User: The target is a Cyanovirin-N domain-containing protein from Sordariales.

Target sequence: MRFSAAYVLALSAYVAATPASEVPAPLEVRQSLPSINYRSFVNGACSGSGTVFNSRVNACSVLPGASTRLETRPGICTVRIWQNPGCSGSSRTMSYNVCADTRNYNSIRVTCT

Starting minibinder: NKELEKYKKEASEVFKEYLKENGYDEKLFEEQKEEIFKEIEKIMKLMKESKKDFKEKPKEYYLQIFQNFLQ

Computed backbone of the complex, before any changes:
Amino acid sequence: MRFSAAYVLALSAYVAATPASEVPAPLEVRQSLPSINYRSFVNGACSGSGTVFNSRVNACSVLPGASTRLETRPGICTVRIWQNPGCSGSSRTMSYNVCADTRNYNSIRVTCT
Amino acid sequence: NKELEKYKKEASEVFKEYLKENGYDEKLFEEQKEEIFKEIEKIMKLMKESKKDFKEKPKEYYLQIFQNFLQ
């Protein structure tokens, strides 16, 4: 039924009634995550209470615990943990909501392309 | 506490050097000093409890903490 296209144009004439399409203020579209929460634990198993930390995109932030769980879904961004403070040395990517052993990692950085 | 006072002294030296190298007014550190020291204490406690070695590269840890306050 292709004159749905013409019919859709008529609906476009009252676009104001469909805020969902041009929606939400563009600033609220989360094509960028301004920050990411991760929880760091004193044990190696992400057990018990942990301490939540926040890292802004591109910031090199501390990673103090023996295990860590990323609690914000990174979306289009990548979260890496690094051997040395200051985001240098060996690194690997973190997965959302998966407990990572961070005994040998001391910094974390979120980057978005 | 002797250990805490040592870390505060070390952190102060690192922050002042950073401010000098980047042309900032050293008063930026003095205005935020108490909050910065509280954050250092929190992180050092967590690292000690996690059996991680803060001493290996303390300057980089202090800078990471300090930069969170410079926003």

Model: All structures and binding outcomes here are computed rather than measured.

User: The first step is E60->Q, in the binder's third helix, where the glutamate rests against target P85. Is the predicted effect on affinity positive, negative or null?

Model: Null, so the starting design remains the incumbent. Q60 still touches target P85, though binder K57 loses that contact. The negative charge appears unnecessary beside this proline.

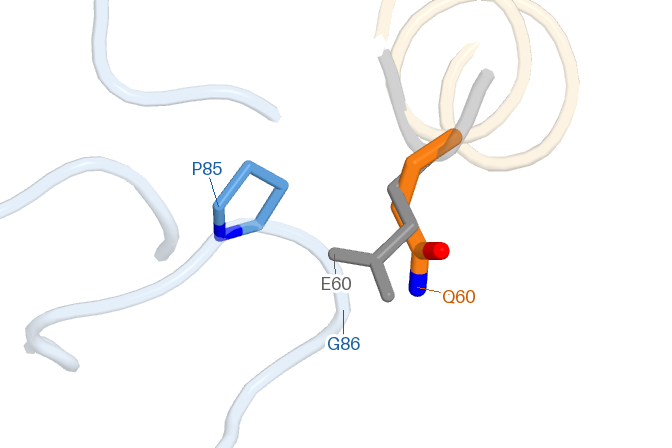
E60->Q near target P85 and G86, with the old side chain gray, the new one orange and target residues blue. Only one of the repeated predictions is pictured each time, with dashes for its possible hydrogen bonds; some don't hold up in repeat predictions, and the text doesn't count them.

User: Next come L46->S and K52->N. Binder L46, in the second helix, lies against target T51, F53 and P64. Binder K52, in the following loop, hydrogen-bonds to target N106 and the backbone of L63, G65, T102 and Y105. How does this compare with the incumbent?

Model: It is predicted to bind far worse, with no reliable pose to inspect. Serine probably gives up hydrophobic packing, while asparagine lacks lysine's reach and charge. Either edit, or both, could be responsible.

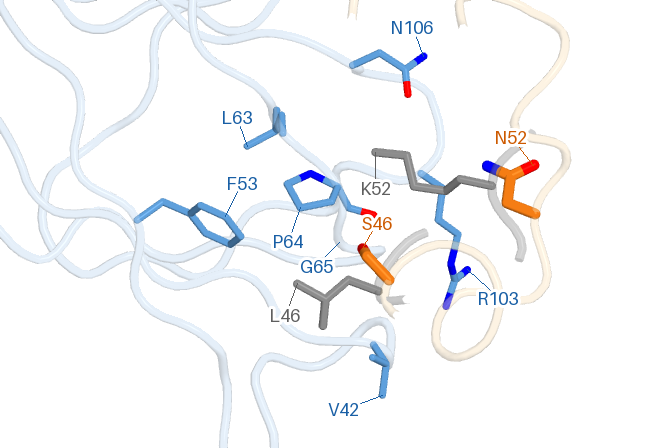
L46->S and K52->N overlaid on the incumbent's pose, near target F53, L63, P64 and G65.

User: Binder S50, late in the second helix, sits against target G65 and A66. Would S50->W leave binding unaffected?

Model: No, predicted binding drops, and the placement of the binder becomes uncertain. A bulky indole probably cannot fit where serine lies so close to the target backbone.

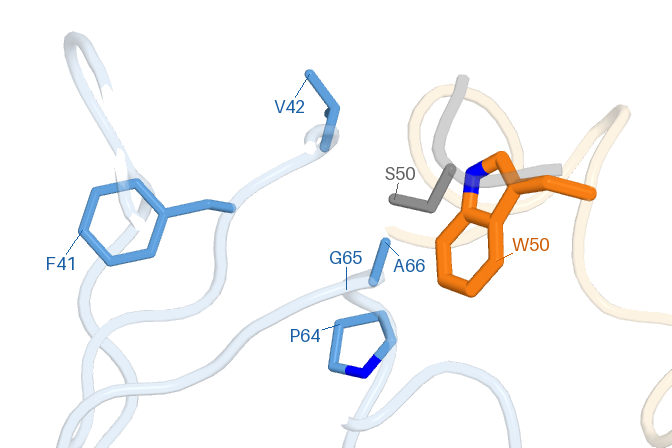
S50->W overlaid on the incumbent's pose, near target V42, G65 and A66.

User: Take L46->V alone, replacing the leucine against target T51, F53 and P64. Does the binder attach better?

Model: Yes, it is predicted to, and this becomes the incumbent. V46 keeps those partners. Binder K42 and S50 gain hydrogen bonds to the backbone of target V52 and A66, respectively, although binder K52 loses its bond to target N106. A shorter hydrophobic side chain may let the helix settle closer.

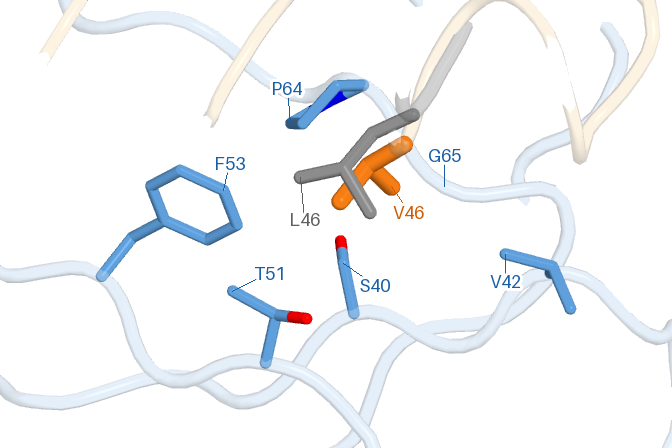
L46->V among target T51, F53 and P64.

User: Binder S50 now both touches and hydrogen-bonds to target A66. Is S50->N an upgrade?

Model: No, a large predicted downgrade. N50 bonds to the backbone of target P64 instead and loses contact with G65, while binder F54 leaves target P85 and N106. With both asparagine and tryptophan faring badly, this spot seems to have little room for anything beyond serine.

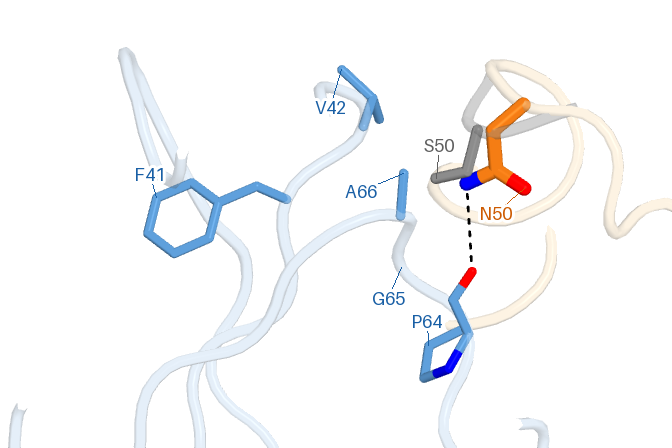
S50->N beside target P64, G65 and A66.

User: Binder Q32, in the second helix, has no lasting contact with the target. True or false: Q32->K weakens binding.

Model: False; predicted binding barely shifts, and the incumbent stays. K32 also makes no lasting contact, which probably explains why the added charge matters little.

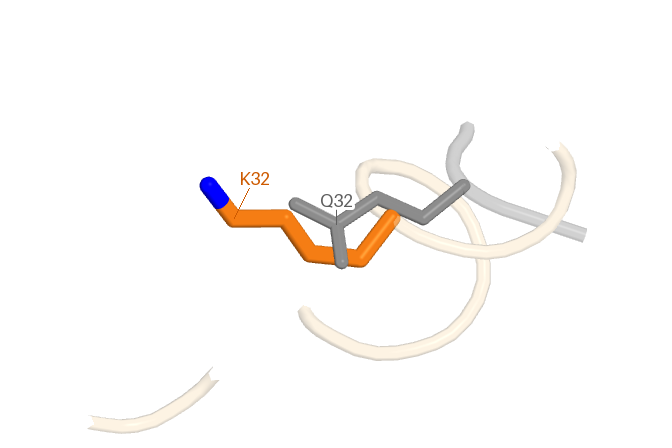
Q32->K, with no target residue close enough to show.

User: Now E60->D with Q64->F, both in the third helix. Binder E60 grazes target P85 and G86. Binder Q64 touches target S61, V62 and P85 and hydrogen-bonds to the G86 backbone. Is the effect positive, negative or null?

Model: Negative, by prediction, and the binder shifts. D60 only brushes target P85. F64 meets target C60, P85 and G86, but gives up S61, V62 and the hydrogen bond. The rigid ring may fit poorly, though the aspartate could contribute too.

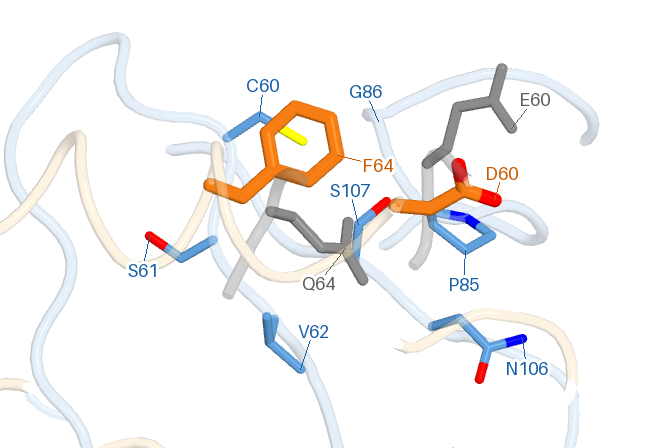
Q64->F and E60->D near target C60, S61, V62, P85 and G86.

User: How does K52->S with E60->L compare with the incumbent? Binder K52 bonds to the backbone of target L63, G65, T102 and Y105, while binder E60 skims target P85 and G86.

Model: It is expected to bind far worse, in a shifted pose. L60 touches target P85, but S52 has no stable contact at all. Lysine's long, positively charged side chain suits a cluster of backbone carbonyls that serine probably cannot reach. That is the likelier cause, though the pairing prevents certainty.

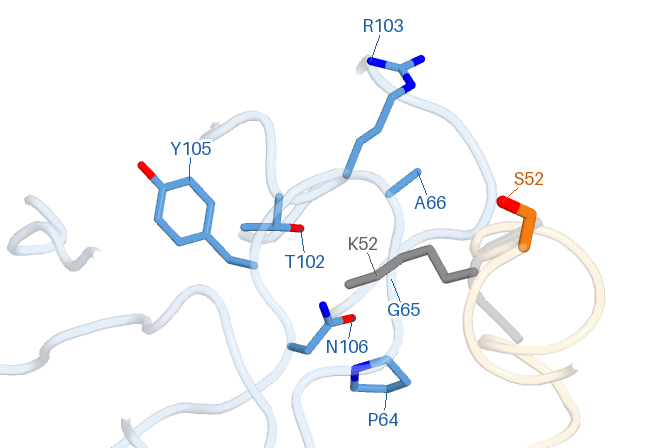
K52->S near target G65, T102, R103 and Y105.

User: Would E60->Y with N68->D leave binding unaffected? Binder E60 lightly touches target P85 and G86, and binder N68, late in the third helix, hydrogen-bonds to target S61.

Model: No, modelled binding falls. Y60 rests on target P85, and D68 keeps the S61 bond while adding a backbone-mediated one with target R56. However, binder F54 and Q64 both lose target P85. That lost packing may outweigh the extra bond, but neither edit can be singled out.

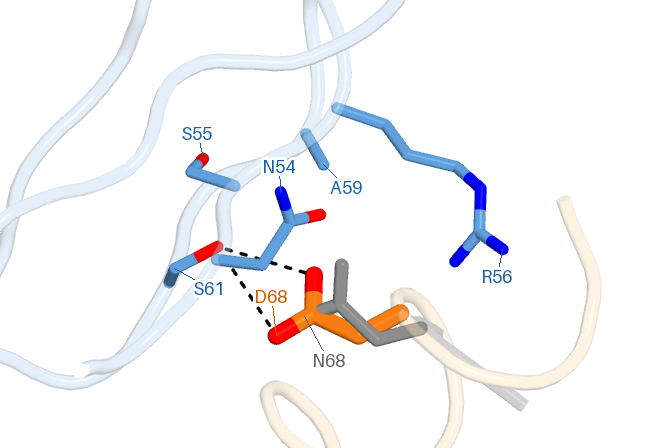
N68->D near target N54, R56 and S61.

User: Next are I43->V and Q64->M. Binder I43, in the second helix, contacts target F53 and V62. Binder Q64 contacts target S61, V62 and P85 and bonds to the G86 backbone. Does the binder attach better?

Model: Yes, in the predictions, and both edits join the incumbent. V43 keeps its partners. M64 loses the hydrogen bond but spans target C60, S61, V62, P85 and S107. Binder Y61 gains target V62, and binder N68 trades its bond to target S61 for one to the N54 backbone. Flexible methionine may follow this surface better than phenylalanine, though the valine could share the credit.

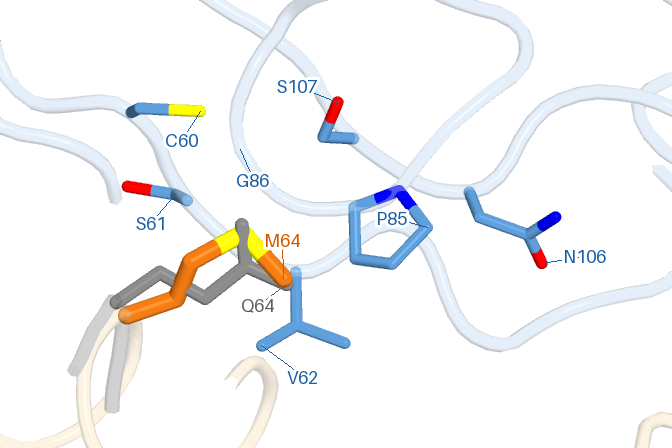
Q64->M among target C60, S61, V62, P85 and S107.

User: Is M64->L with N68->H an upgrade? Binder M64 covers the patch just described, and binder N68 now bonds to the backbone of target N54 and R56.

Model: No, a predicted downgrade. L64 misses target S107, and H68 merely grazes target N54, without either backbone bond. Binder K52 regains its bond to target N106, apparently too little to offset leucine's shorter reach, the loss of the amide, or both.

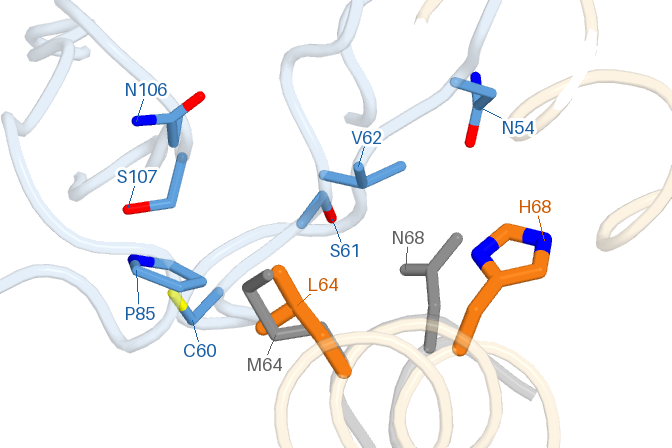
M64->L and N68->H near target N54, V62, P85 and S107.

User: Binder V46 lies against target T51, F53 and P64, and binder E60 against target P85. True or false: V46->N with E60->V weakens binding.

Model: True, predicted binding is much weaker, and no dependable pose emerges. As with the earlier serine, a polar residue at binder position 46 probably suits the phenyl and proline rings poorly. Both results involve a second edit, so that remains an inference.

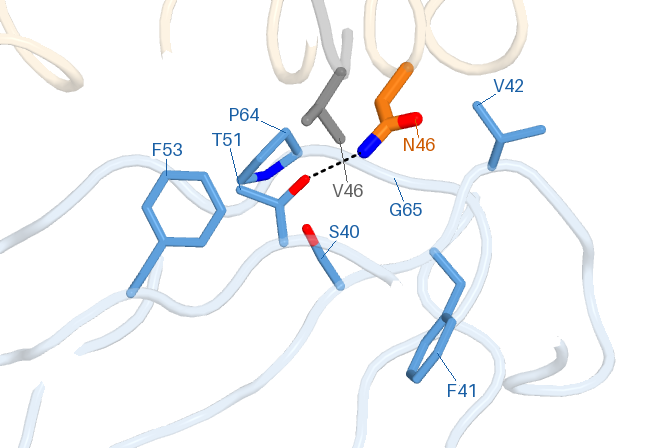
V46->N near target T51, F53 and P64.

User: D25->S changes a binder loop residue with no persistent target contact. Positive, negative or null?

Model: Null, as computed, so the incumbent stands. S25 stays off the interface too, where losing a charge seems to matter little.

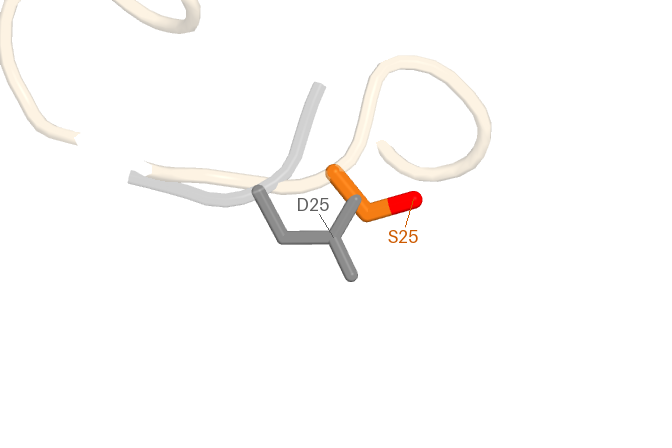
D25->S, with no target residue near enough to draw.

User: Binder E39, in the second helix, just brushes target F53. How does E39->Q compare with the incumbent?

Model: It is predicted to bind comparably and is not kept. Q39 makes the same glancing contact. Binder V43 loses target F53 and binder Y61 loses target V62, suggesting that those contacts are marginal.

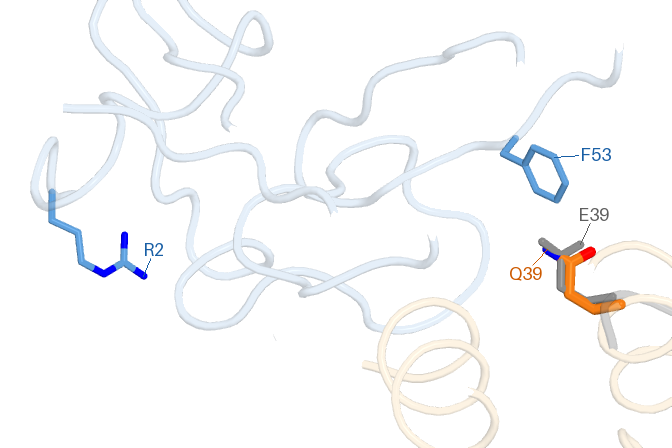
E39->Q near target R2 and F53.

User: Would I40->L with F69->I leave binding unaffected? Binder I40, in the second helix, has no regular target contact, and binder F69, in the third, grazes target M1, R2 and R56.

Model: No, predicted binding rises, making this the incumbent. L40 remains off the target, I69 only brushes target R56, and binder V43 loses target F53. The contacts don't explain the gain. Altered packing within the binder is possible, but only a guess.

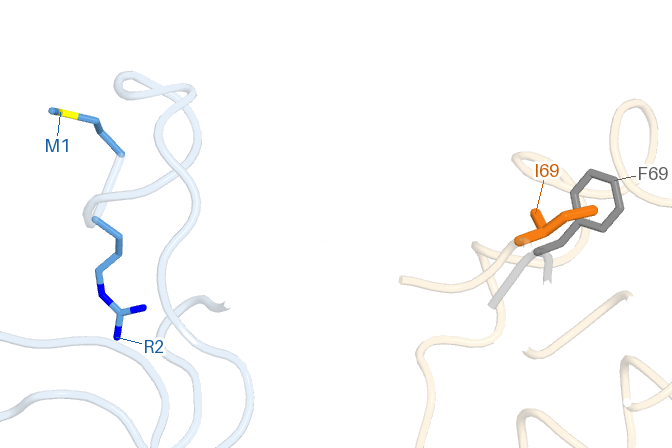
F69->I near target M1 and R2.

User: After Q32->I and K57->F, does the binder attach better? Binder Q32 is off the interface, while binder K57, in the loop before the third helix, touches target P85.

Model: No, it is expected to attach less well. Neither new residue holds a target contact, though binder F54 reaches target P85. Binder K57 has lost that contact before without penalty, so the cause is unclear. Exposed hydrophobic side chains may simply suit these positions poorly.

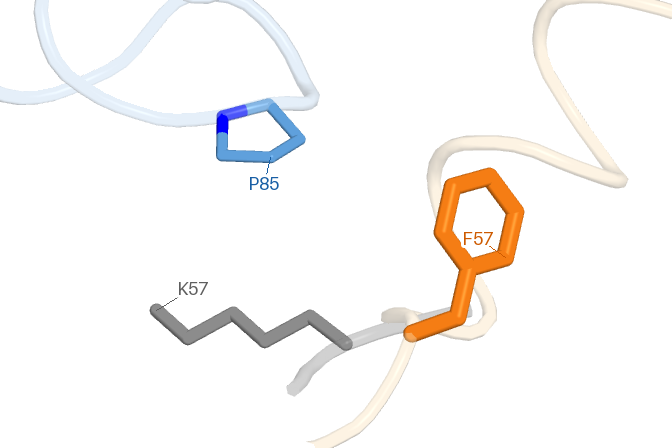
K57->F near target P85.

User: Is Y61->M with N68->V an upgrade? Binder Y61, in the third helix, touches target V62 and P85 and hydrogen-bonds to N106. Binder N68 bonds to the backbone of target N54 and R56.

Model: No, the predictions make it a downgrade. M61 keeps only target V62, V68 has no lasting contact, and binder K52 no longer presses against target G65. Losing the ring's packing, the amide's bonds, or both probably accounts for it.

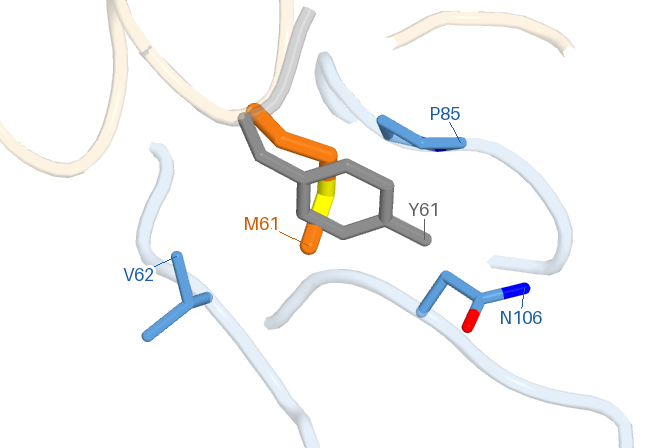
Y61->M near target V62, P85 and N106.

User: Binder E39 skims target F53, and binder E60 rests on target P85. True or false: E39->A with E60->K weakens binding.

Model: False; computed binding hardly moves, and the incumbent stays. A39 leaves the target, while K60 keeps P85. Binder Q67 gains contact with target A59 and a bond to the C60 backbone, and binder Y61 loses its bond to target N106. Again, charge at binder position 60 seems unimportant.

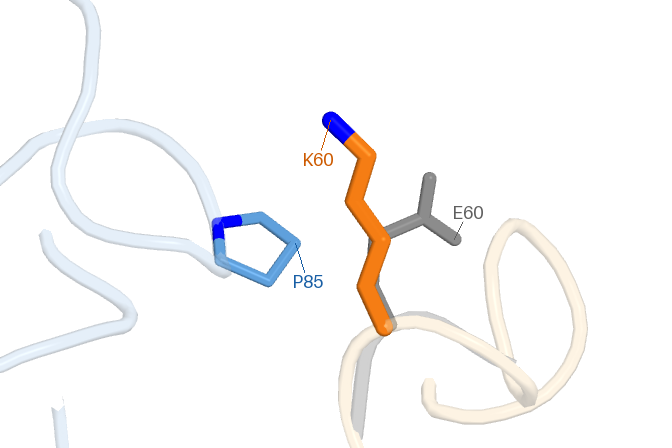
E60->K beside target P85.

User: S12->A alters a residue in the binder's first helix with no stable target contact. Positive, negative or null?

Model: Null in the predictions, so it is not adopted. A12 is also off the interface. The bond from binder Y61 to target N106 disappears again without evident cost, suggesting that it is dispensable.

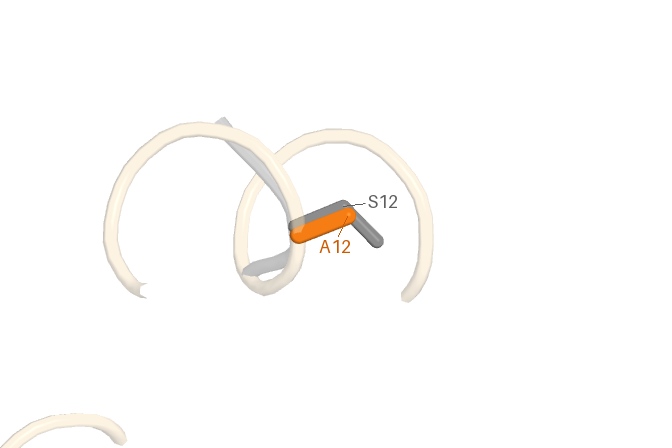
S12->A, with no target residue close enough to appear.

User: Which design is best overall?

Model: The one carrying I40->L, I43->V, L46->V, Q64->M and F69->I. It is predicted to bind far better than the start, with a confidently modelled interface.

Final sequence: NKELEKYKKEASEVFKEYLKENGYDEKLFEEQKEEIFKELEKVMKVMKESKKDFKEKPKEYYLMIFQNILQ

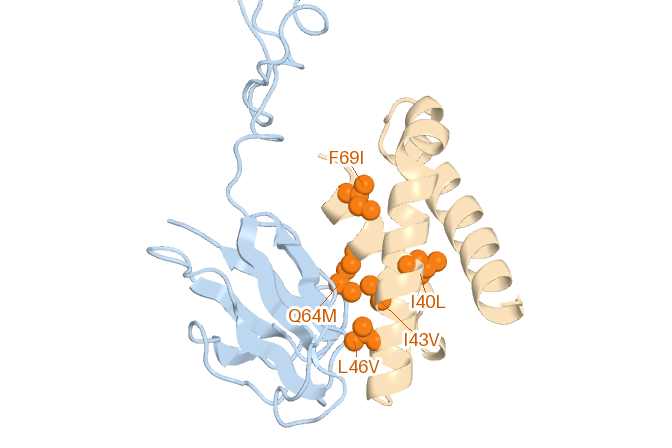
The final complex, with the target pale blue, the binder pale orange and side chains that differ from the start as orange spheres.

User: What does this target want from a binder?

Model: The predictions favor compact hydrophobic packing along the binder's second helix, most clearly valine at 46 against target T51, F53 and P64. Binder V43 and M47 extend that packing to target V62 and P64. A small serine at binder position 50 and a long lysine at 52 engage the target backbone around G65, while binder K42 bonds to the backbone of target V52.

On the third helix, they favor binder Y61 against target V62 and P85, flexible M64 reaching target S107, and the N68 amide bonding to the backbone of target N54 and R56. These preferences, like those for V43 and K52, come from paired edits and are less certain, and the benefit of binder L40 with I69 is unexplained. Binder position 60 tolerates glutamate, glutamine or lysine, and the tested single edits at 12, 25, 32 and 39 change little.

The predictions argue against larger residues at binder position 50 and, more tentatively, polar residues at 46, short ones at 52, phenylalanine or leucine at 64, replacing Y61 or N68, and adding hydrophobic side chains that find no partner on the target.